# Mutating a nanobody against a pyridoxamine 5'-phosphate oxidase domain protein

The target is a pyridoxamine 5'-phosphate oxidase N-terminal domain-containing protein from Lactobacillales.

Target sequence: MNYSEELEKTFFRISKKGIAVIATSYKDDISIRPVSVVLYDGKIAFQTSTKLLKYQQIKKNPHVALSVDNISIQCIATIKDHPLKEKIFIDLFKNKHKSSFDNYSHMKSNRVIELEPLKIQRWDYIDKEPYIVTLNLKEKTIQKERYQHDLED

Starting nanobody, numbered sequentially along the chain: QVQLVESGGGLVQAGDSLRLACAASGITFDLFGMGWFRQAPGKEREYIARIGVILNYAYYADSVKGRYTISRDNAKNTAYLQMNSLKPEDTANYYCAAQDPLIDSVAPSSWKYWGQGTQVTVSS

Computed backbone of the complex, before any changes:
Amino acid sequence: MNYSEELEKTFFRISKKGIAVIATSYKDDISIRPVSVVLYDGKIAFQTSTKLLKYQQIKKNPHVALSVDNISIQCIATIKDHPLKEKIFIDLFKNKHKSSFDNYSHMKSNRVIELEPLKIQRWDYIDKEPYIVTLNLKEKTIQKERYQHDLED
Amino acid sequence: QVQLVESGGGLVQAGDSLRLACAASGITFDLFGMGWFRQAPGKEREYIARIGVILNYAYYADSVKGRYTISRDNAKNTAYLQMNSLKPEDTANYYCAAQDPLIDSVAPSSWKYWGQGTQVTVSS
Repeated sequence: MNYSEELEKTFFRISKKGIAVIATSYKDDISIRPVSVVLYDGKIAFQTSTKLLKYQQIKKNPHVALSVDNISIQCIATIKDHPLKEKIFIDLFKNKHKSSFDNYSHMKSNRVIELEPLKIQRWDYIDKEPYIVTLNLKEKTIQKERYQHDLED
Repeated sequence: QVQLVESGGGLVQAGDSLRLACAASGITFDLFGMGWFRQAPGKEREYIARIGVILNYAYYADSVKGRYTISRDNAKNTAYLQMNSLKPEDTANYYCAAQDPLIDSVAPSSWKYWGQGTQVTVSS
């Protein structure tokens, strides 16, 4: 199992889905919601209003998590500029999420949030057996472990 | 009406460099891995290189490793092949192709769309 190939496939699956559930938090306040995502330069990005809870929480705590189907992702968030000023983002977003682009990308309060993935975990089934695949992006390592459901943690 | 159109071929001397481009239309480019093949007269089509969609990880056949570089620009729906230190044995018709990025095979049958080819001729 090759790290580079599995990371590419994972990012492709996220990009193809186009919608991720993001978890944001500050202190004991944890919240989740769907966001429309695009991927570029090894990053996952979306737009949001500065008036929404997810923005306010990210501003105070940039540690976030994403969920897409059987994939979980731990990320660090960076607040970028207005969507129309982020050319790579907006070209991809317009193409992938045209309705959201038409309705919201021009709104003054919007900012792009870029997410740097740190750790990805997938639940894969191979020959009907469950495996946990973990990618560590800082170390560029991959681990595949068979999950044995009759063993408690 | 998917089209892949190669450009940048031509006649060059041994040791020269060339850059091929493959412009894609009628395709959602970020859903496809891109690759290059070549075919010399009387030979079978030879896999050269492929590049992923999101992270641009590149893979090469041993025959061109270190001399060729594949790249892509998803904003321009274009894939590129930079060919350095060209040899007469690199003379061939060069084809770009597109495949499902979840497929690991480089066999020609695993590629869904093909360009018409561009001729590269390397003289000594």

Every structure and outcome here comes from computational prediction, not from measurement.

## 1. Y57R + Y59R

The first template is the starting nanobody, whose CDR2 tyrosines lie against the target, Y57 on S4 and L7 and Y59 on E5. Y57R + Y59R is likely detrimental to binding. The complex can no longer be modelled with confidence. Arginine might seem suited to a glutamate-bearing surface, but it may replace the packing of a flat ring poorly.

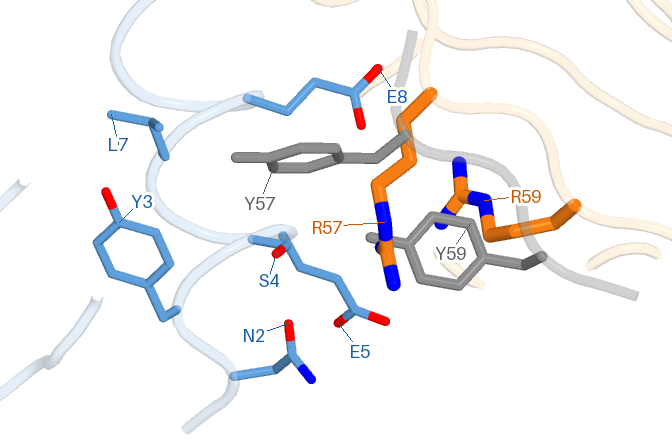
Y57R + Y59R near target S4, E5 and L7, with old side chains gray, new ones orange and target residues blue. Dashes in these pictures mark polar contacts in a single prediction; the text follows the consensus of the predictions, so the two can differ.

## 2. D104Y

In CDR3, binder D104 forms a salt bridge with target K9 but also sits near the like-charged target E5. In simulations, D104Y is predicted to bind less favorably than the template. Its placement is uncertain. Tyrosine removes the repulsion, but it gives up the salt bridge and may be too bulky here.

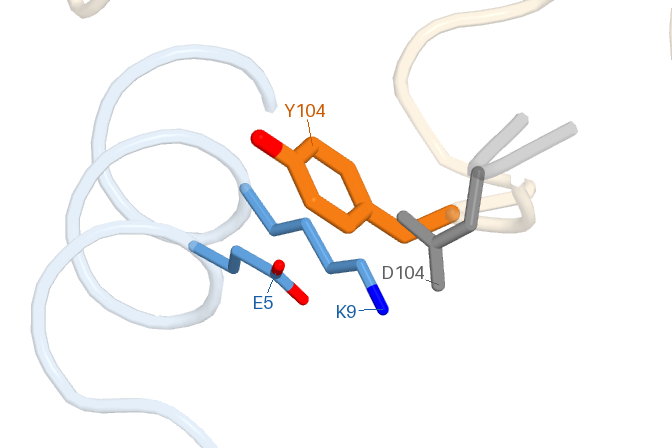
D104Y with target E5 and K9.

## 3. V53I + Y57L

Binder V53 hydrogen-bonds through its backbone to target E8, and binder Y57 rests on target S4 and L7. Swapping in V53I + Y57L is expected to leave a weaker binder. No reliable pose emerges. Both residues stay hydrophobic, so shape may matter, though either mutation could be responsible.

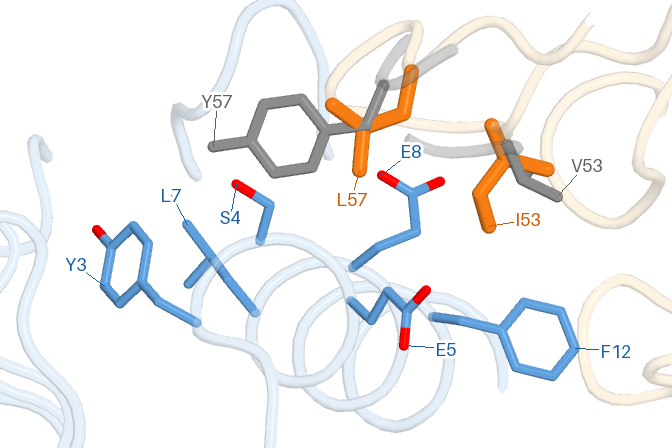
V53I + Y57L near target S4, L7, E8 and F12.

## 4. D104S

This mutation returns to binder D104, between the attraction of target K9 and the repulsion of target E5. D104S is likely to be highly beneficial for binding. Serine hydrogen-bonds to K9, and binder L102 gains packing on target R13. A small, neutral side chain probably keeps a polar link while relieving the repulsion, without tyrosine's bulk. D104S enters the template.

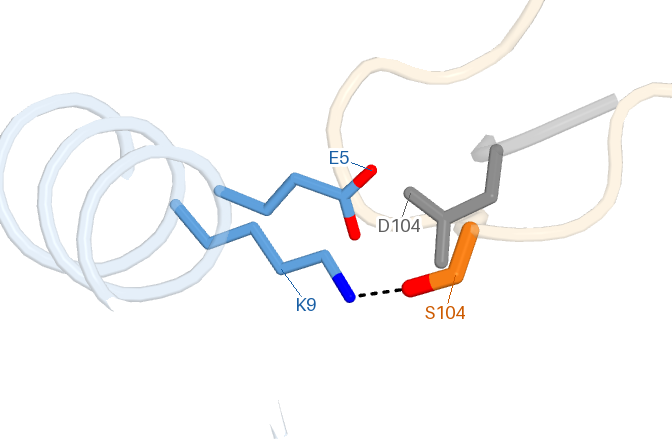
D104S with target E5 and K9.

## 5. V53R + I54Y + Y57R

Binder V53 and I54 both make backbone hydrogen bonds to target E8 and touch target F12. I54 also packs against target F11, and binder Y57 against target S4. In simulations, V53R + I54Y + Y57R is predicted to bind far less favorably than the template. The model cannot dock it confidently. Charge and bulk plausibly disrupt a close, nonpolar fit, but the mutations cannot be judged separately.

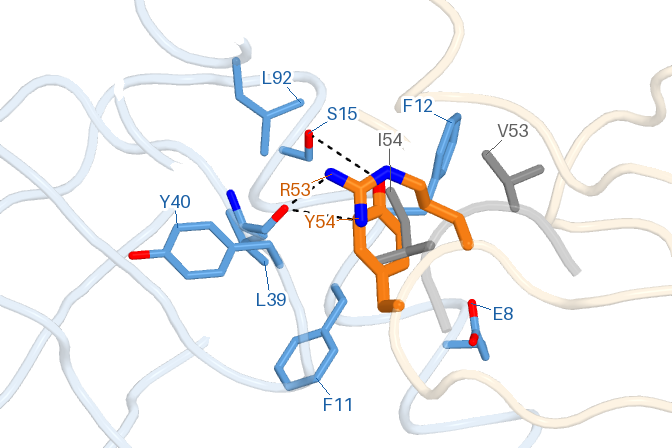
I54Y and V53R near target E8, F11 and F12.

## 6. L55R

Binder L55 nestles against target L7, E8 and F11, with its backbone hydrogen-bonded to E8. Swapping in L55R is predicted to leave a much weaker binder. There is no trustworthy pose to inspect. This single mutation suggests that the L7 and F11 patch needs a hydrophobic partner, even with a glutamate next door.

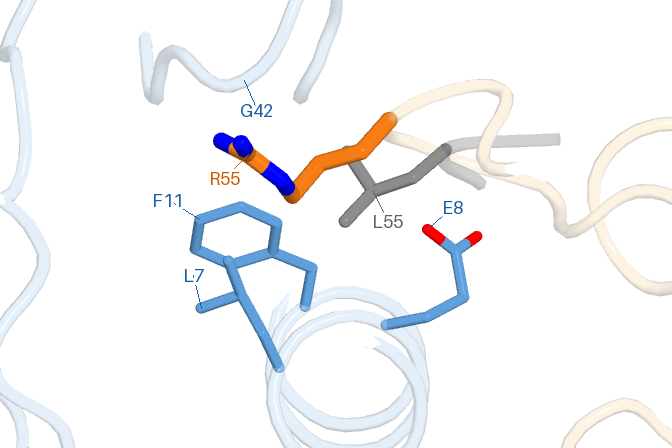
L55R with target L7, E8 and F11.

## 7. L31D + G52F

Binder L31, in CDR1, touches target F12, while binder G52 only grazes target E8. L31D + G52F is likely beneficial for binding. D31 packs against target K16 and forms a salt bridge with it, and F52 lies across target E5 and E8. Binder I54 and Y57 gain packing on E8 and binder S104 hydrogen-bonds to E5, while binder Y59 loses its packing and hydrogen bond there. The charge pair and the ring filling space beside the glutamates could each help. Both mutations join the template.

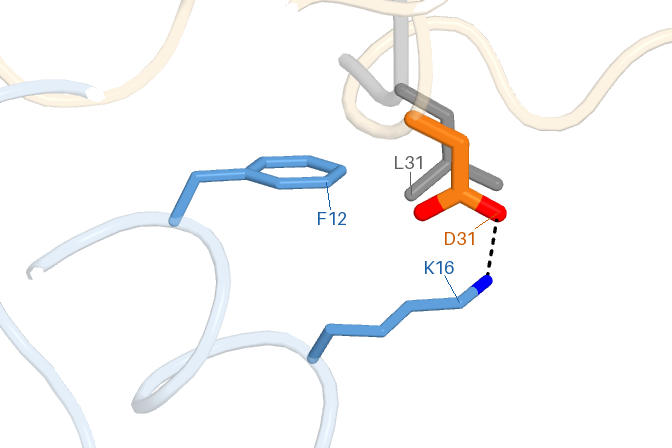
L31D with target F12 and K16.

## 8. N56S + K112D

Binder N56 brushes target E8, and binder K112, in CDR3, has no lasting contact with the target. In simulations, N56S + K112D is predicted to bind about as favorably as the template. S56 likewise only skims E8, and D112 makes no stable contact, which fits the lack of effect. The template is unchanged.

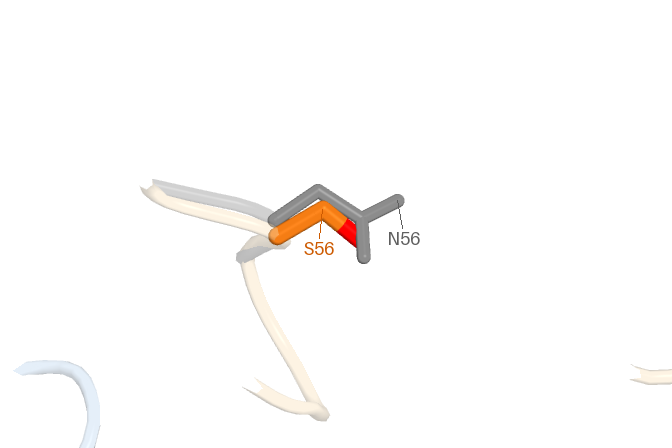
N56S, with no target residue close enough to be drawn.

## 9. N56S + Y59V + K112D

The same pair now comes with a mutation at binder Y59, which has only glancing contact with target N2, S4 and E5. Swapping in N56S + Y59V + K112D is expected to leave a stronger binder. V59 hardly meets E5, but binder S56 and Y57 gain backbone hydrogen bonds to target E8, and Y57 packs on E5. Binder I54 loses its packing on E8, and binder S104 its bond to E5.

Comparison with design 8 points to Y59V, at least alongside the other two. Trimming a little-used ring may let CDR2 settle more closely. All three enter the template.

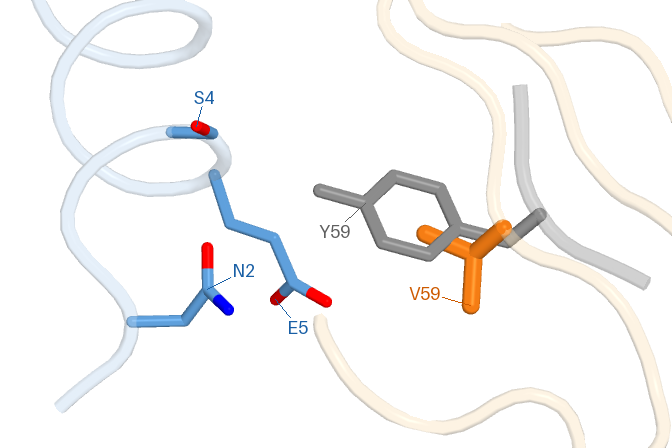
Y59V with target N2, S4 and E5.

## 10. I54F + S56G + L102R

Binder I54 packs on target F11 and F12, and its backbone, like that of binder S56, bonds to target E8. Binder L102 spans target K9, F12 and R13. I54F + S56G + L102R is likely to be strongly detrimental to binding.

The pose shifts. F54 additionally reaches target S15 and makes backbone bonds with target D41 and G42, but G56 loses the E8 bond and R102 retains only F12. The salt bridge from binder D31 to target K16 disappears, although binder R50 gains one with target E5. The larger ring may displace the loop, and arginine may be repelled by K9 and R13. New contacts need not mean a better fit.

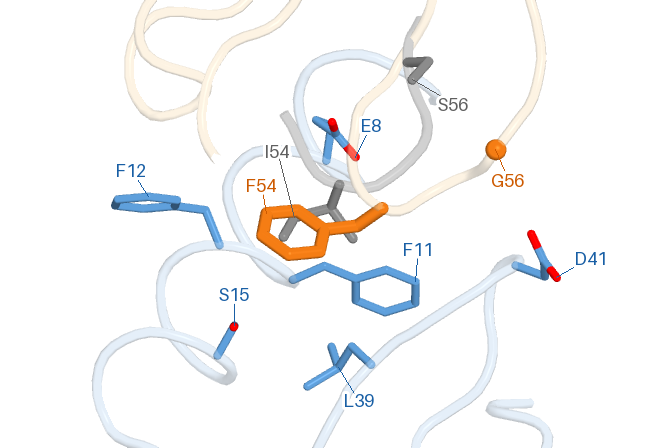
I54F and S56G near target E8, F11, F12, S15 and D41.

## 11. F52P + V53A

Binder F52 covers target E5 and E8, while binder V53 touches target F12 and bonds to E8 through its backbone. In simulations, F52P + V53A is predicted to bind far less favorably than the template. The binder's position becomes uncertain. Both mutations remove packing surface, and proline may distort the backbone that grips E8.

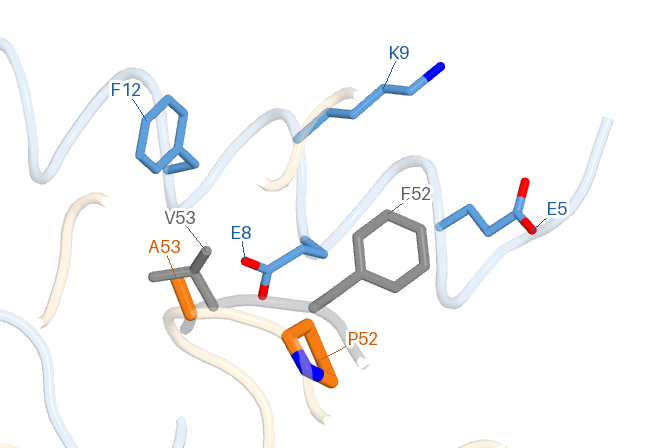
F52P + V53A near target E5, E8 and F12.

## 12. F52S

Here binder F52, which lies on target E5 and E8, changes alone. Swapping in F52S is predicted to leave a weaker binder. Serine touches and hydrogen-bonds to E8 but no longer packs on E5. Binder S56 and Y57 lose their backbone bonds to E8, and Y57 its packing there, though binder I54 and S104 gain contacts with E8 and E5, respectively. The ring probably helps seat the neighboring loop in a way that serine's hydrogen bond cannot replace.

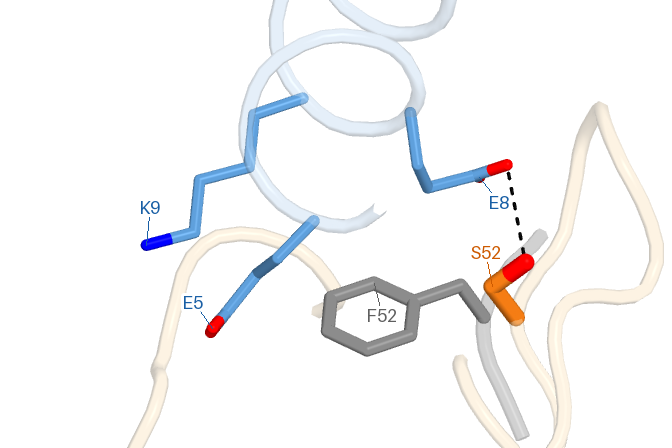
F52S with target E5, E8 and K9.

## 13. D31E + Y57F + L102V

Binder D31 pairs with target K16, binder Y57 contacts target S4, E5 and E8, and binder L102 packs on target K9, F12 and R13. D31E + Y57F + L102V is likely to be very detrimental to binding. E31 touches F12 instead of K16, F57 loses E8, and V102 keeps only F12. Binder S56 also loses its E8 bond. Each mutation is conservative, yet each sheds contacts, suggesting that exact length and shape matter. Their individual costs are unknown.

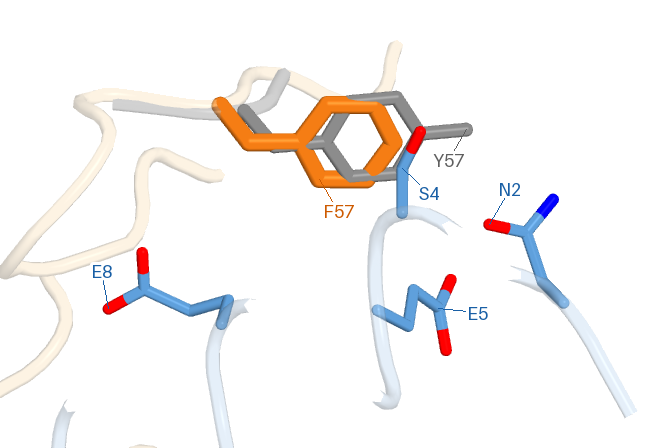
Y57F with target N2, S4, E5 and E8.

## 14. F52M + P101S

Binder F52 rests on target E5 and E8, and binder P101 on target F12. In simulations, F52M + P101S is predicted to bind much less favorably than the template. Both new residues keep those partners, while binder V53 loses F12 and binder R50 gains a salt bridge with E5. These modest changes do not explain so large a drop. Exchanging rings for more flexible residues may contribute.

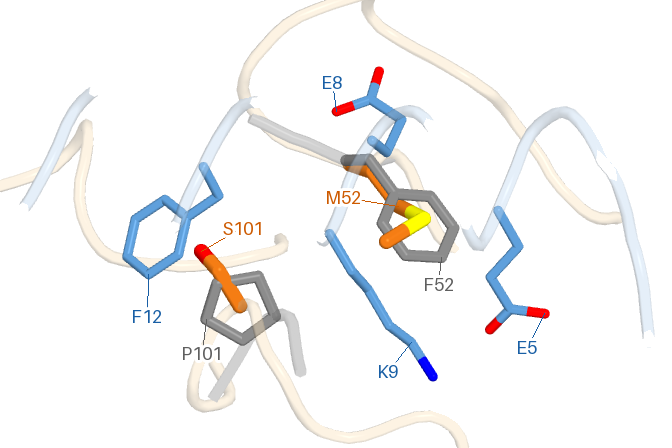
F52M + P101S near target E5, E8 and F12.

## 15. F52Y + I54L + L102I

Binder F52 packs on target E5 and E8, binder I54 on target F11 and F12, and binder L102 on target K9, F12 and R13. Swapping in F52Y + I54L + L102I is expected to leave a weaker binder. Y52 adds a hydrogen bond to E5, and L54 keeps the old contacts. I102 makes a backbone bond to K9 but packs only on F12. Binder Y57 and S104 gain hydrogen bonds to target N2 and E5, respectively. Lost packing at binder position 102 may outweigh the added bonds, though its effect is not isolated.

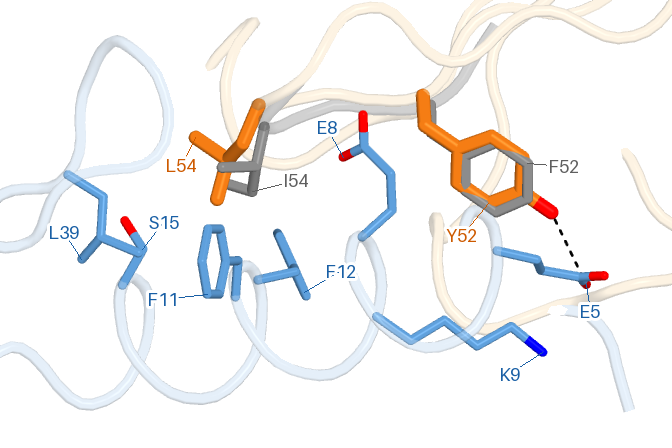
I54L and F52Y near target E5, E8, F11 and F12.

## What the predictions favor

The best is design 9, carrying L31D + G52F + N56S + Y59V + D104S + K112D. It has a confidently modelled interface and is predicted to bind far better than the starting nanobody.

Final sequence: QVQLVESGGGLVQAGDSLRLACAASGITFDDFGMGWFRQAPGKEREYIARIFVILSYAVYADSVKGRYTISRDNAKNTAYLQMNSLKPEDTANYYCAAQDPLISSVAPSSWDYWGQGTQVTVSS

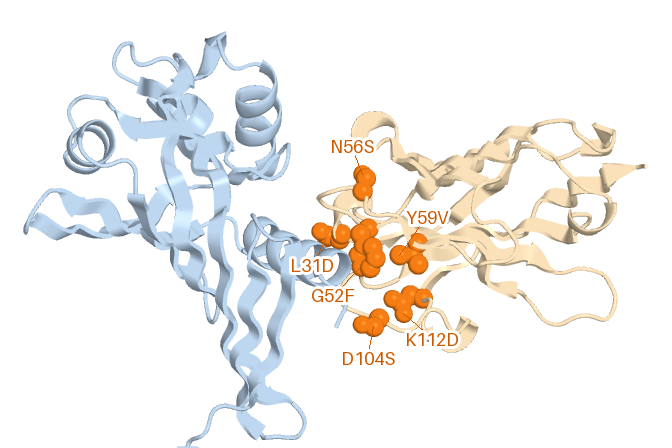
The whole final complex, with the target pale blue, the binder pale orange and side chains that differ from the start as orange spheres.

The predictions favor a binder that follows the target's helical surface from S4 to K16. Target E8 is the polar anchor, held by the backbone of binder residues 53 to 57. Target L7, F11 and F12 call for hydrophobic partners, supplied by binder V53, I54, L55, P101 and L102, with L102 also reaching target K9 and R13.

Around this core, the favored binder has phenylalanine at 52 over target E5 and E8, tyrosine at 57 along target S4, E5 and E8, and aspartate at 31 facing target K16. Position 104 suits a small, neutral hydrogen-bonding residue beside target K9, and position 59 suits valine over tyrosine. Binder D112 has no demonstrated role.

The predictions argue against arginine at binder 55, aspartate or tyrosine at 104, and serine at 52. With less certainty, because the mutations came in groups, they also discourage other arginines along the CDR2 contact surface, larger rings at 54, and replacing P101 or L102. Extra hydrogen bonds or salt bridges do not appear to compensate for disturbed packing.